The target is a TF-B3 domain-containing protein from Saliceae, of which the sequence here may be just one domain. Its binding site lies mostly on strands, with a nonpolar patch beside polar and charged side chains. The binder is a nanobody, and each chain is numbered sequentially rather than by an antibody scheme. Every structure and outcome here is a computational prediction, not an assay result.

Target: MEAVNKVLSNSDTANKRLEFPVRSLQAFPMPDGQNSMEFVAFDRLQKPWKFKVSIRNEGRYPKPWLNGEWDDYVHEKGLKKGDKVIFTMDDQENGDRIYYIRAERKLFGKQKAVSFGAVKKFSQVE

Starting nanobody: QVQLQESGGGLVQAGGSLRLSCAASGNPSDLDVIGWYRQAPGKEREFVAAITRSGIKRYADSVKGRFTISRDNAKNTVYLQMNSLKPEDTAVYYCASTARRYWGQGTQVTVSS

Predicted structure:
Amino acid sequence: MEAVNKVLSNSDTANKRLEFPVRSLQAFPMPDGQNSMEFVAFDRLQKPWKFKVSIRNEGRYPKPWLNGEWDDYVHEKGLKKGDKVIFTMDDQENGDRIYYIRAERKLFGKQKAVSFGAVKKFSQVE
Amino acid sequence: QVQLQESGGGLVQAGGSLRLSCAASGNPSDLDVIGWYRQAPGKEREFVAAITRSGIKRYADSVKGRFTISRDNAKNTVYLQMNSLKPEDTAVYYCASTARRYWGQGTQVTVSS
């Protein structure tokens, strides 16, 4: 099941947080009386990333945003404005939810799944 | 603050087995996920395996089927059972906290052919 699907803005890559639509909050159940929750997502290489979803009220509408290891993920994968980030979830029979994260980048005007970690490995550059 | 200490490394023949331990202490929110990483000479550190507090396990493709990660939450200790070891598994093995903010000092694993 899809949890979040977002084309990254400048703010998403620069401000150490990902904003996402309020409708996606259904994927991130909040404990009673709390405006945040933490979860772990696994990337395509099975590497774990811990994120925090928070709800901010601004004006008339809540503004959900995600941080935690988001900035580290952006830098490790080399994400830029215009890249797409996708969170998915798999509900287990025992009631556990497993989250996954991947990213996609348009190449030559077409969107393709790209192994961002493999690209960094090929460059071997710090 | 988190402290992590690896143990159990050593020299083993190809096809052999080793069991690594990672004793962890500190802030529980930094210990939700504990992962094993390894670094061979001249290479970048790479992911090996991870386990969550709830017992969800993930493995790098290169070790899947040969390595098993487990966790004792009461002792805050994570284990890596390494079977069918190959010379390419030779590396320093590190355990790391959830955000990889804290690392152990590493334990050497050497697999001779």
């Amino acid at each position: 099941m899809e949890a979040v699907n977002k084309v990254l803005s400048n703010s998403d890559t620069a401000n150490k947080r990902l904003e996402f639509p309020v409708r996606s909050l259904q994927a991130f159940p909040m404990p009673d009386g709390q405006n945040s929750m933490e979860f772990v997502a696994f990337d395509r290489l099975q590497k774990p990333w811990k994120f925090k979803v928070s709800i901010r009220n601004e004006g008339r509408y809540p503004k959900p945003w995600l941080n935690g290891e988001w900035d580290d993920y952006v830098h490790e994968k080399g994400l830029k404005k215009g890249d797409k980030v996708i969170f998915t979830m798999d509900d287990q029979e025992n009631g556990d939810r497993i989250y996954y994260i991947r990213a996609e980048r348009k190449l030559f005007g077409k969107q393709k799944a790209v192994s961002f970690g493999a690209v960094k490995k090929f460059s071997q550059v710090e | 603050q988190v402290q992590l200490q690896e143990s159990g490394g050593g020299l083993v023949q190809a096809g052999g087995s080793l069991r690594l331990s990672c004793a962890a202490s500190g802030n529980p929110s930094d210990l939700d996920v504990i992962g094993w990483y390894r670094q061979a000479p001249g290479k970048e550190r790479e992911f090996v395996a991870a386990i969550t507090r709830s017992g969800i396990k993930r493995y790098a493709d290169s070790v899947k089927g040969r390595f098993t990660i487990s966790r004792d939450n009461a002792k805050n200790t994570v284990y890596l059972q390494m079977n069918s070891l190959k010379p390419e598994d030779t590396a320093v093995y590190y355990c790391a906290s959830t955000a990889r903010r804290y690392w152990g000092q590493g334990t050497q694993v050497t697999v001779s052919s």

At the outset, the nanobody's CDR1 lies against target V40, P48 and K50, its CDR2 against target F42, Q46, P48, I98 and Y100, and its CDR3 against target K47 through K50 and the loop residue E69. Each candidate is compared with the parent, the best design so far, which changes only when a candidate beats it.

In the R58→Q/T98→Y variant, predicted recognition of the target is far poorer than in the parent. In the parent, CDR2's R58 rests on target F42 and hydrogen-bonds to target Q46 and Y100, while CDR3's T98 leans on target K50. The candidate has no reliable pose, and this pair alone cannot show which replacement is responsible.

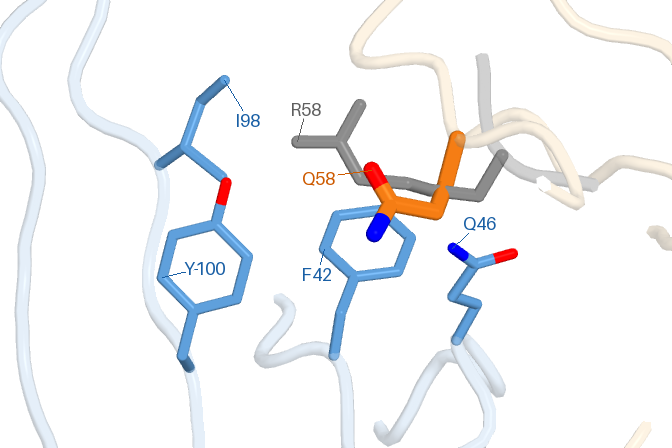
R58→Q near target F42, Q46, I98 and Y100, with the old side chain gray, the new one orange and target residues blue. Dashes in these pictures mark polar contacts in a single prediction; some don't hold up in repeat predictions, and the text doesn't count them.

Summary for T98→H/A99→N: a predicted setback. Both CDR3 positions keep their partners, target K50 and E69 respectively, and N99 adds a backbone hydrogen bond to E69. However, the nanobody's R100 loses its salt bridge to E69 and framework Y37 leaves target K47, losses that may outweigh the new bond.

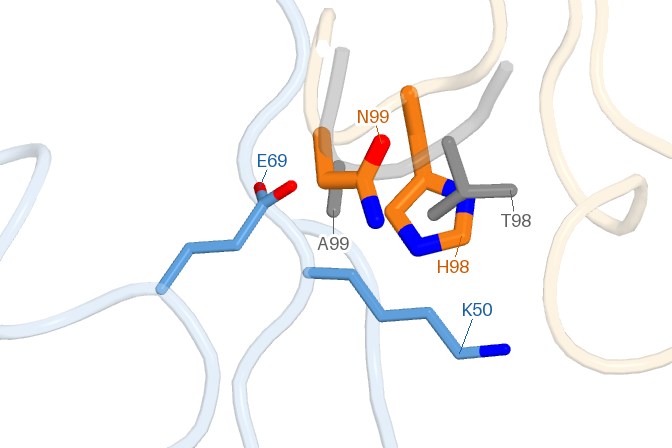
T98→H/A99→N beside target K50 and E69.

Consequence of R58→L: greatly weakened binding in the model. No dependable pose emerges. Leucine is shorter than arginine and cannot hydrogen-bond to target Q46 or Y100, which suggests that a nonpolar contact is not enough here.

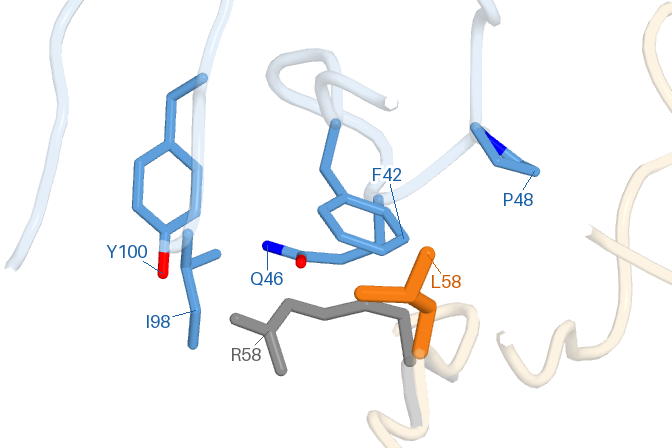
R58→L, laid onto the parent's pose, near target F42, Q46 and Y100.

With T52→W, computed recognition falls far below the parent's. This CDR2 threonine only grazes target F42, and the tryptophan candidate cannot be placed with confidence. The large, rigid ring plausibly exceeds the available space.

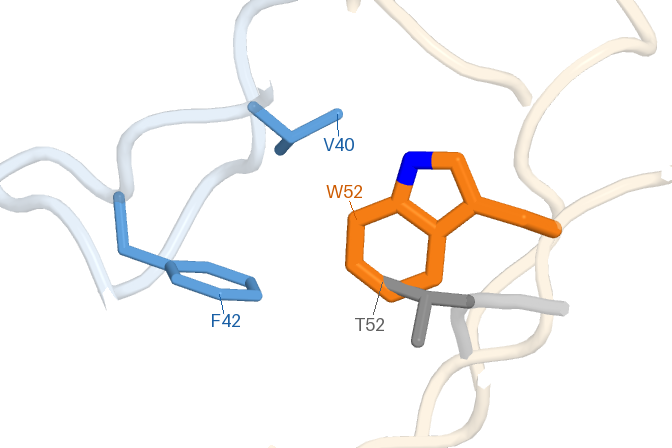
T52→W beside target V40 and F42.

S29→N is a predicted improvement. Old and new CDR1 residues both hydrogen-bond to target K50 through the backbone, so the contacts do not explain the gain. N29 is carried forward.

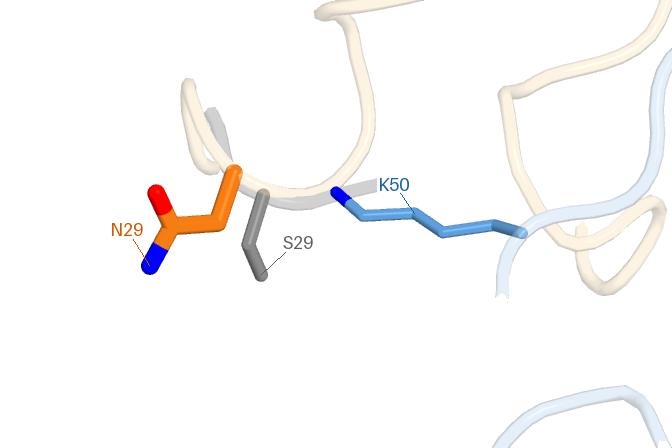
S29→N beside target K50.

The modelled consequence of A50→L is much weaker binding. The small CDR2 alanine sits against target P48, and with leucine no credible pose is found. A close fit against the proline ring probably leaves little room for a branched side chain.

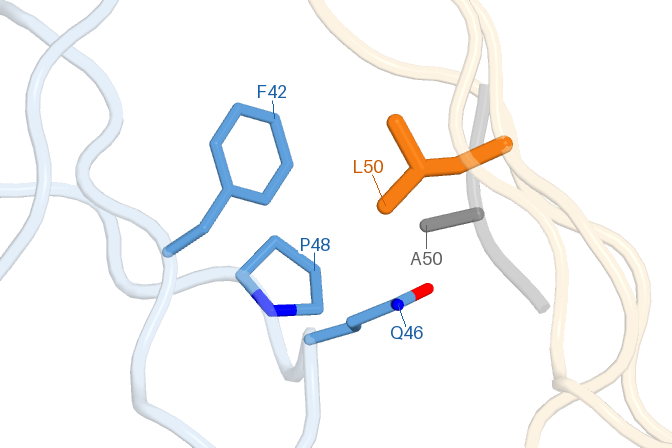
A50→L near target F42, Q46 and P48.

In the S54→N variant, predicted recognition is about equal to the parent's. Either polar side chain at this CDR2 position merely brushes target D96, so little seems to depend on the choice. The parent keeps S54.

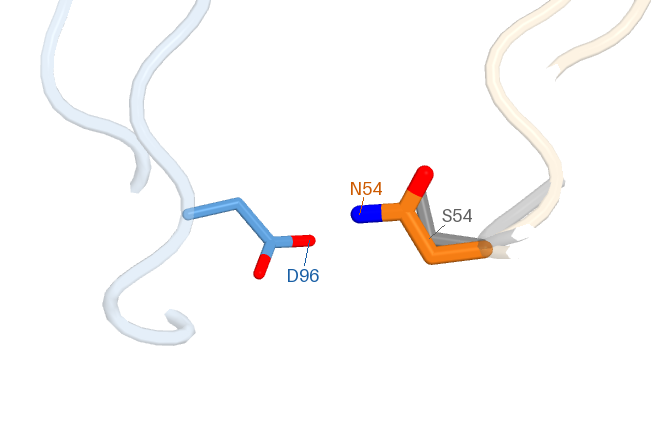
S54→N beside target D96, with the old binder laid onto the new pose.

Summary for R58→Q alone: a large computed setback. Glutamine still touches target F42 and Q46 but loses the hydrogen bonds to target Q46 and Y100. Elsewhere, the nanobody's R100 leaves target W49, and its D32 comes near the like-charged target E38. Polarity apparently cannot substitute for arginine's reach and charged, hydrogen-donating tip.

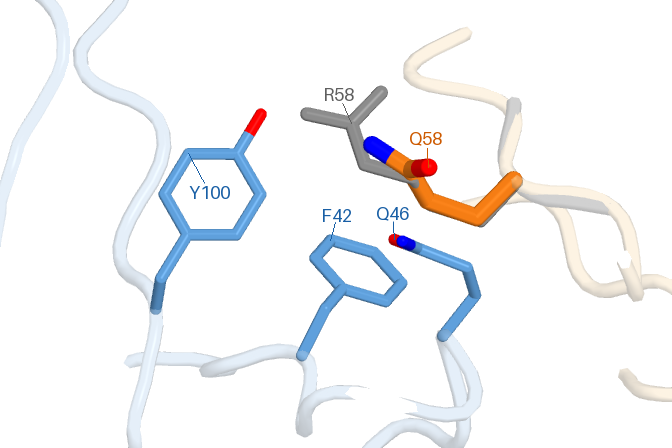
R58→Q near target F42, Q46 and Y100, with the old binder laid onto the new pose.

Consequence of V33→Y: strengthened binding, as predicted by the model. The CDR1 valine touches target V40 and P48. Tyrosine keeps both, extends to target W49 and K50, and hydrogen-bonds to target E69 and the P48 backbone. A ring tipped with a hydroxyl seems to suit this mixed surface, although the nanobody's D32 again nears target E38. Y33 joins N29 in the parent.

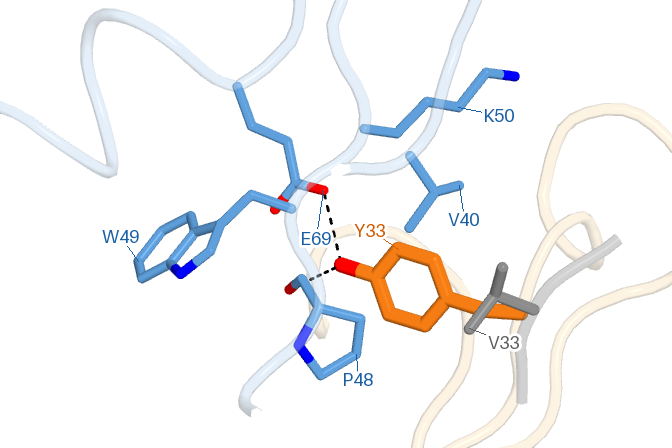
V33→Y among target V40, P48, W49, K50 and E69.

With T98→S, computed recognition is poorer than in the parent. Lacking threonine's methyl group, serine scarcely reaches target K50, and the nanobody's Y33 loses contact with target W49 and K50. The methyl may help seat the tyrosine.

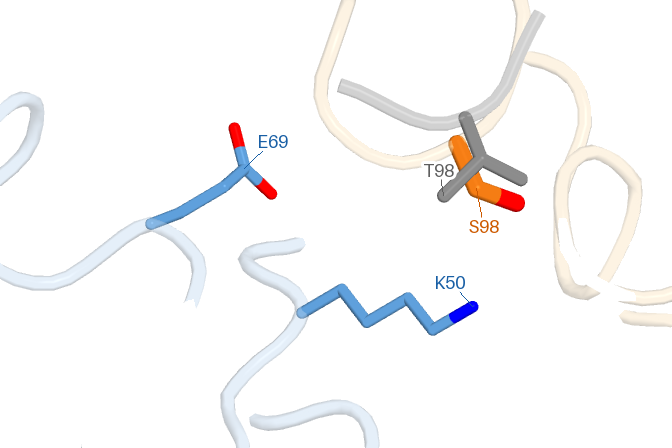
T98→S beside target K50 and E69.

Y33→V/T98→S is a predicted improvement. Valine gives up tyrosine's extra contacts, and serine again only skims target K50. However, the nanobody's N29 gains a hydrogen bond to target E38, while its D32 is no longer near that acid, which may explain the gain. Serine thus appears to suit V33 but not Y33: replacements need not add independently. The parent now has N29, S98 and the original V33.

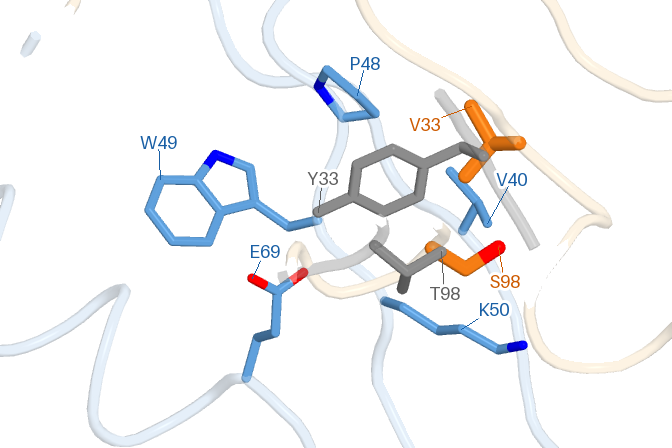
Y33→V/T98→S among target V40, P48, W49, K50 and E69.

The expected consequence of I56→Y/S98→P is greatly weakened binding. CDR2's isoleucine spans target F42 and I98, whereas tyrosine retains only the latter. Proline contacts target K50 but restricts the CDR3 backbone and removes a hydroxyl. Either change could be costly.

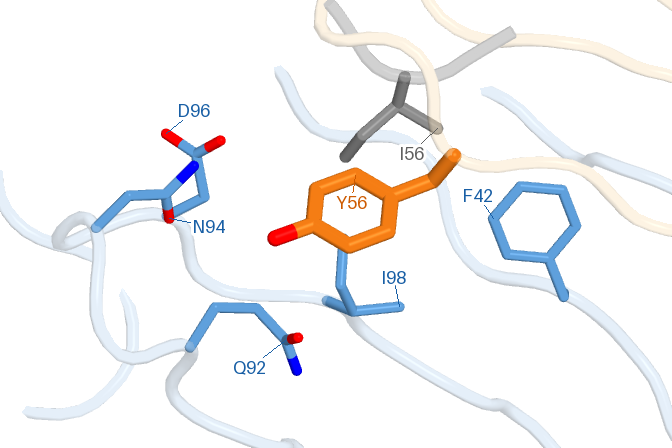
I56→Y near target F42, D96 and I98.

In the R58→Q/A99→R variant, predicted recognition is far poorer, and the pose is uncertain. A99 lies against target E69, where an arginine could in principle form a salt bridge. Any such benefit fails to offset replacing R58, already damaging by itself in an earlier parent.

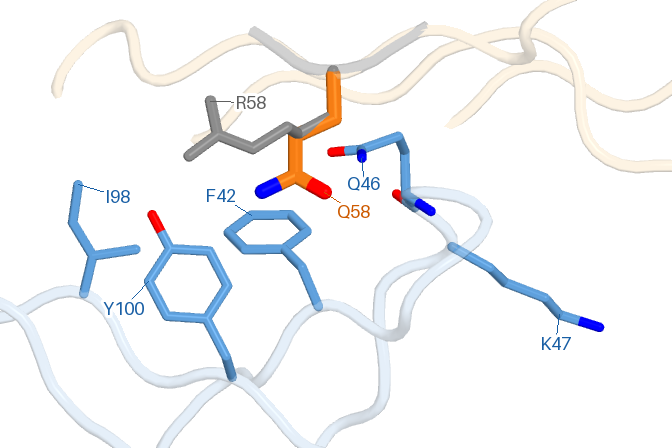
R58→Q, laid onto the parent's pose, near target F42, Q46 and Y100.

Summary for N29→W/R100→L: a large predicted setback. Tryptophan lies against target E38 and K50 without asparagine's hydrogen bonds to them. In CDR3, leucine removes a like-charge encounter with target K47, but also arginine's salt bridge to target E69 and hydrogen bond to the target P48 backbone. New bonds from the nanobody's S98 and A99 to E69 apparently cannot compensate for the combined losses.

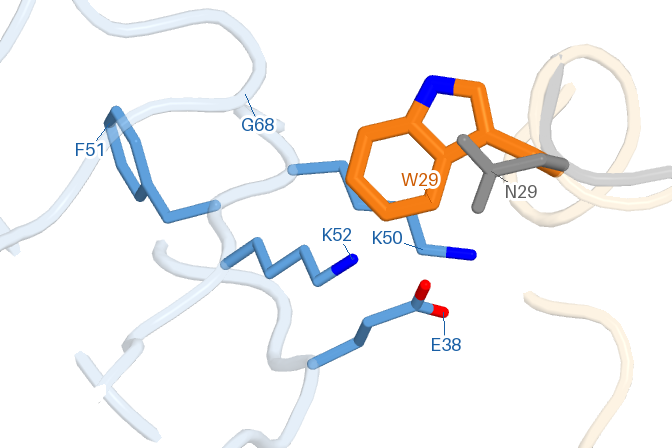
N29→W near target E38, K50 and K52, with the old binder laid onto the new pose.

Consequence of T52→L/R101→K: stronger modelled binding. Where threonine hardly meets target F42, leucine nestles against both V40 and F42, matching their nonpolar character. The nanobody's S98 gains a hydrogen bond to target K50, although its N29 loses the one to target E38. Neither residue at CDR3 position 101 holds a steady contact, so leucine is the likelier contributor, but it is not isolated here. Both replacements are carried forward.

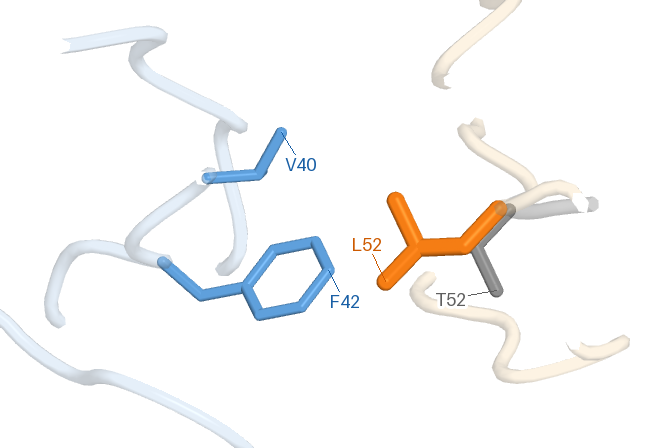
T52→L beside target V40 and F42.

With L52→A, predicted recognition drops far below the parent's. Alanine reaches neither target V40 nor F42, and the nanobody's S98 loses its bond to target K50. With the earlier tryptophan result, this suggests that position 52 favors a medium-sized side chain.

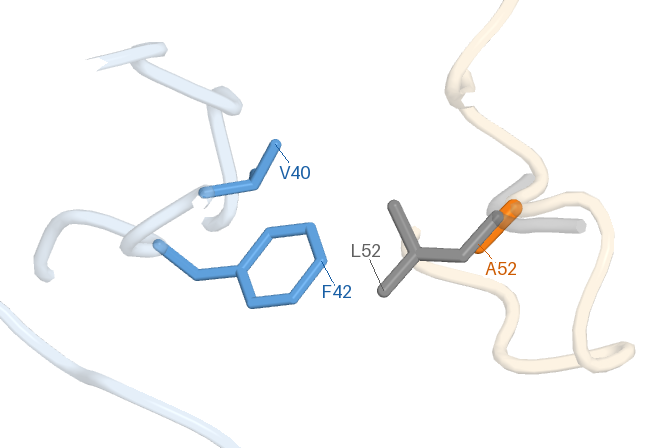
L52→A beside target V40 and F42.

D30→Y/D32→N is a large computed setback. In CDR1, D30 is only marginally in touch with target K50, and tyrosine finds no steady partner. D32 forms a salt bridge with that lysine, which neutral asparagine cannot. The nanobody's R100 also trades its bridge to target E69 for one to target E76. The lost charge pairs are a plausible cause, though the two replacements are not separated.

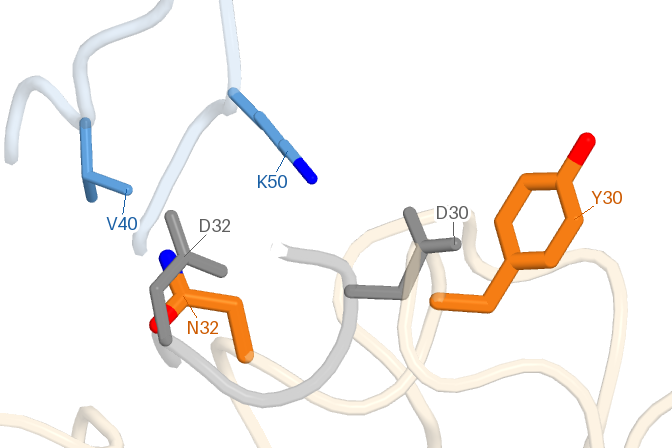
D30→Y/D32→N near target V40 and K50.

The predicted consequence of R58→Q in this parent is weakened binding. Glutamine keeps target F42 but loses contact with target Q46 and the hydrogen bond to target Y100. The penalty is smaller than before, yet again points to a need for arginine's long polar reach.

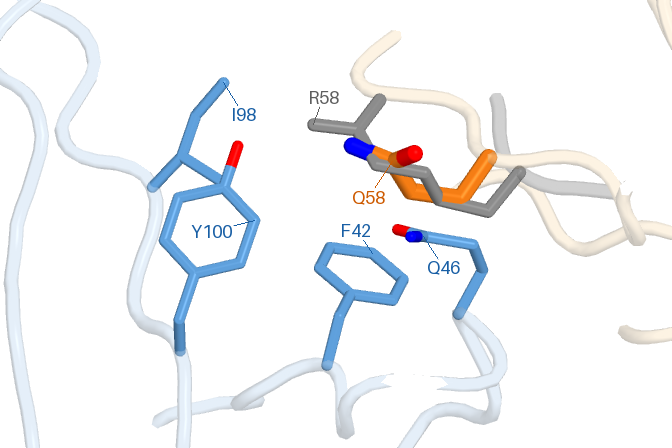
R58→Q near target F42, Q46, I98 and Y100.

In the Y59→H variant, modelled recognition is about the same as in the parent. Both rings at this CDR2 position make only glancing contact with target Q46, consistent with a peripheral role. Y59 stays.

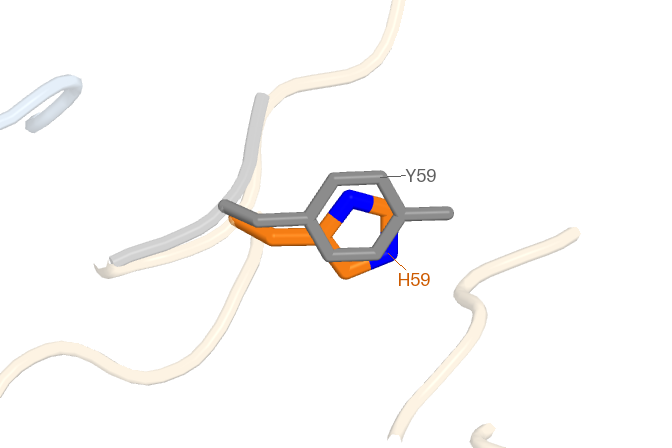
Y59→H, with no target residue close enough to be drawn.

The best design overall carries S29→N/T52→L/T98→S/R101→K. It is predicted to be far better than the starting nanobody, and its interface is modelled with confidence.

Final nanobody: QVQLQESGGGLVQAGGSLRLSCAASGNPNDLDVIGWYRQAPGKEREFVAAILRSGIKRYADSVKGRFTISRDNAKNTVYLQMNSLKPEDTAVYYCASSARKYWGQGTQVTVSS

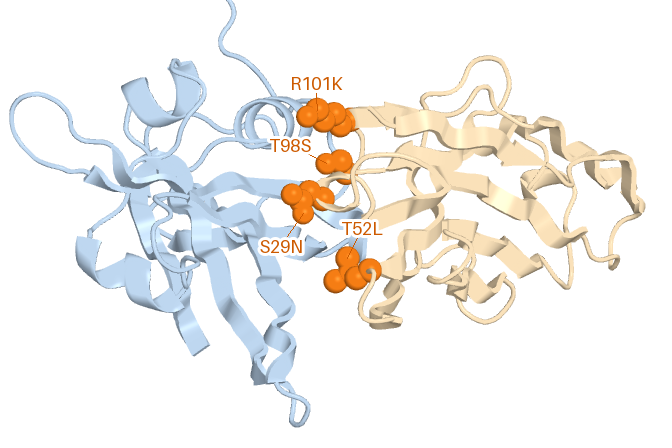
The final complex, with the target pale blue, the nanobody pale orange and side chains that differ from the start as orange spheres.

The predictions favor a binder that covers the target's nonpolar patch with closely fitted side chains: L52 on target V40 and F42, I56 on target F42 and I98, and V33, the small A50 and framework F47 around target P48. Around these they favor specific polar partners. The best supported is R58, lying on target F42 and Q46 and hydrogen-bonding to target Y100. The acidic D32 pairs with target K50, which also binds the nanobody's S98 and N29 backbone, while the basic R100 engages target E69 and the P48 backbone. Evidence for I56, D32 and R100 comes only from paired replacements.

On the nanobody, the models argue against glutamine or leucine at 58, added bulk at 50, a very large or very small residue at 52, and combining Y33 with S98. They also caution against breaking either salt bridge, while peripheral positions 54 and 59 tolerate the similar residues tried.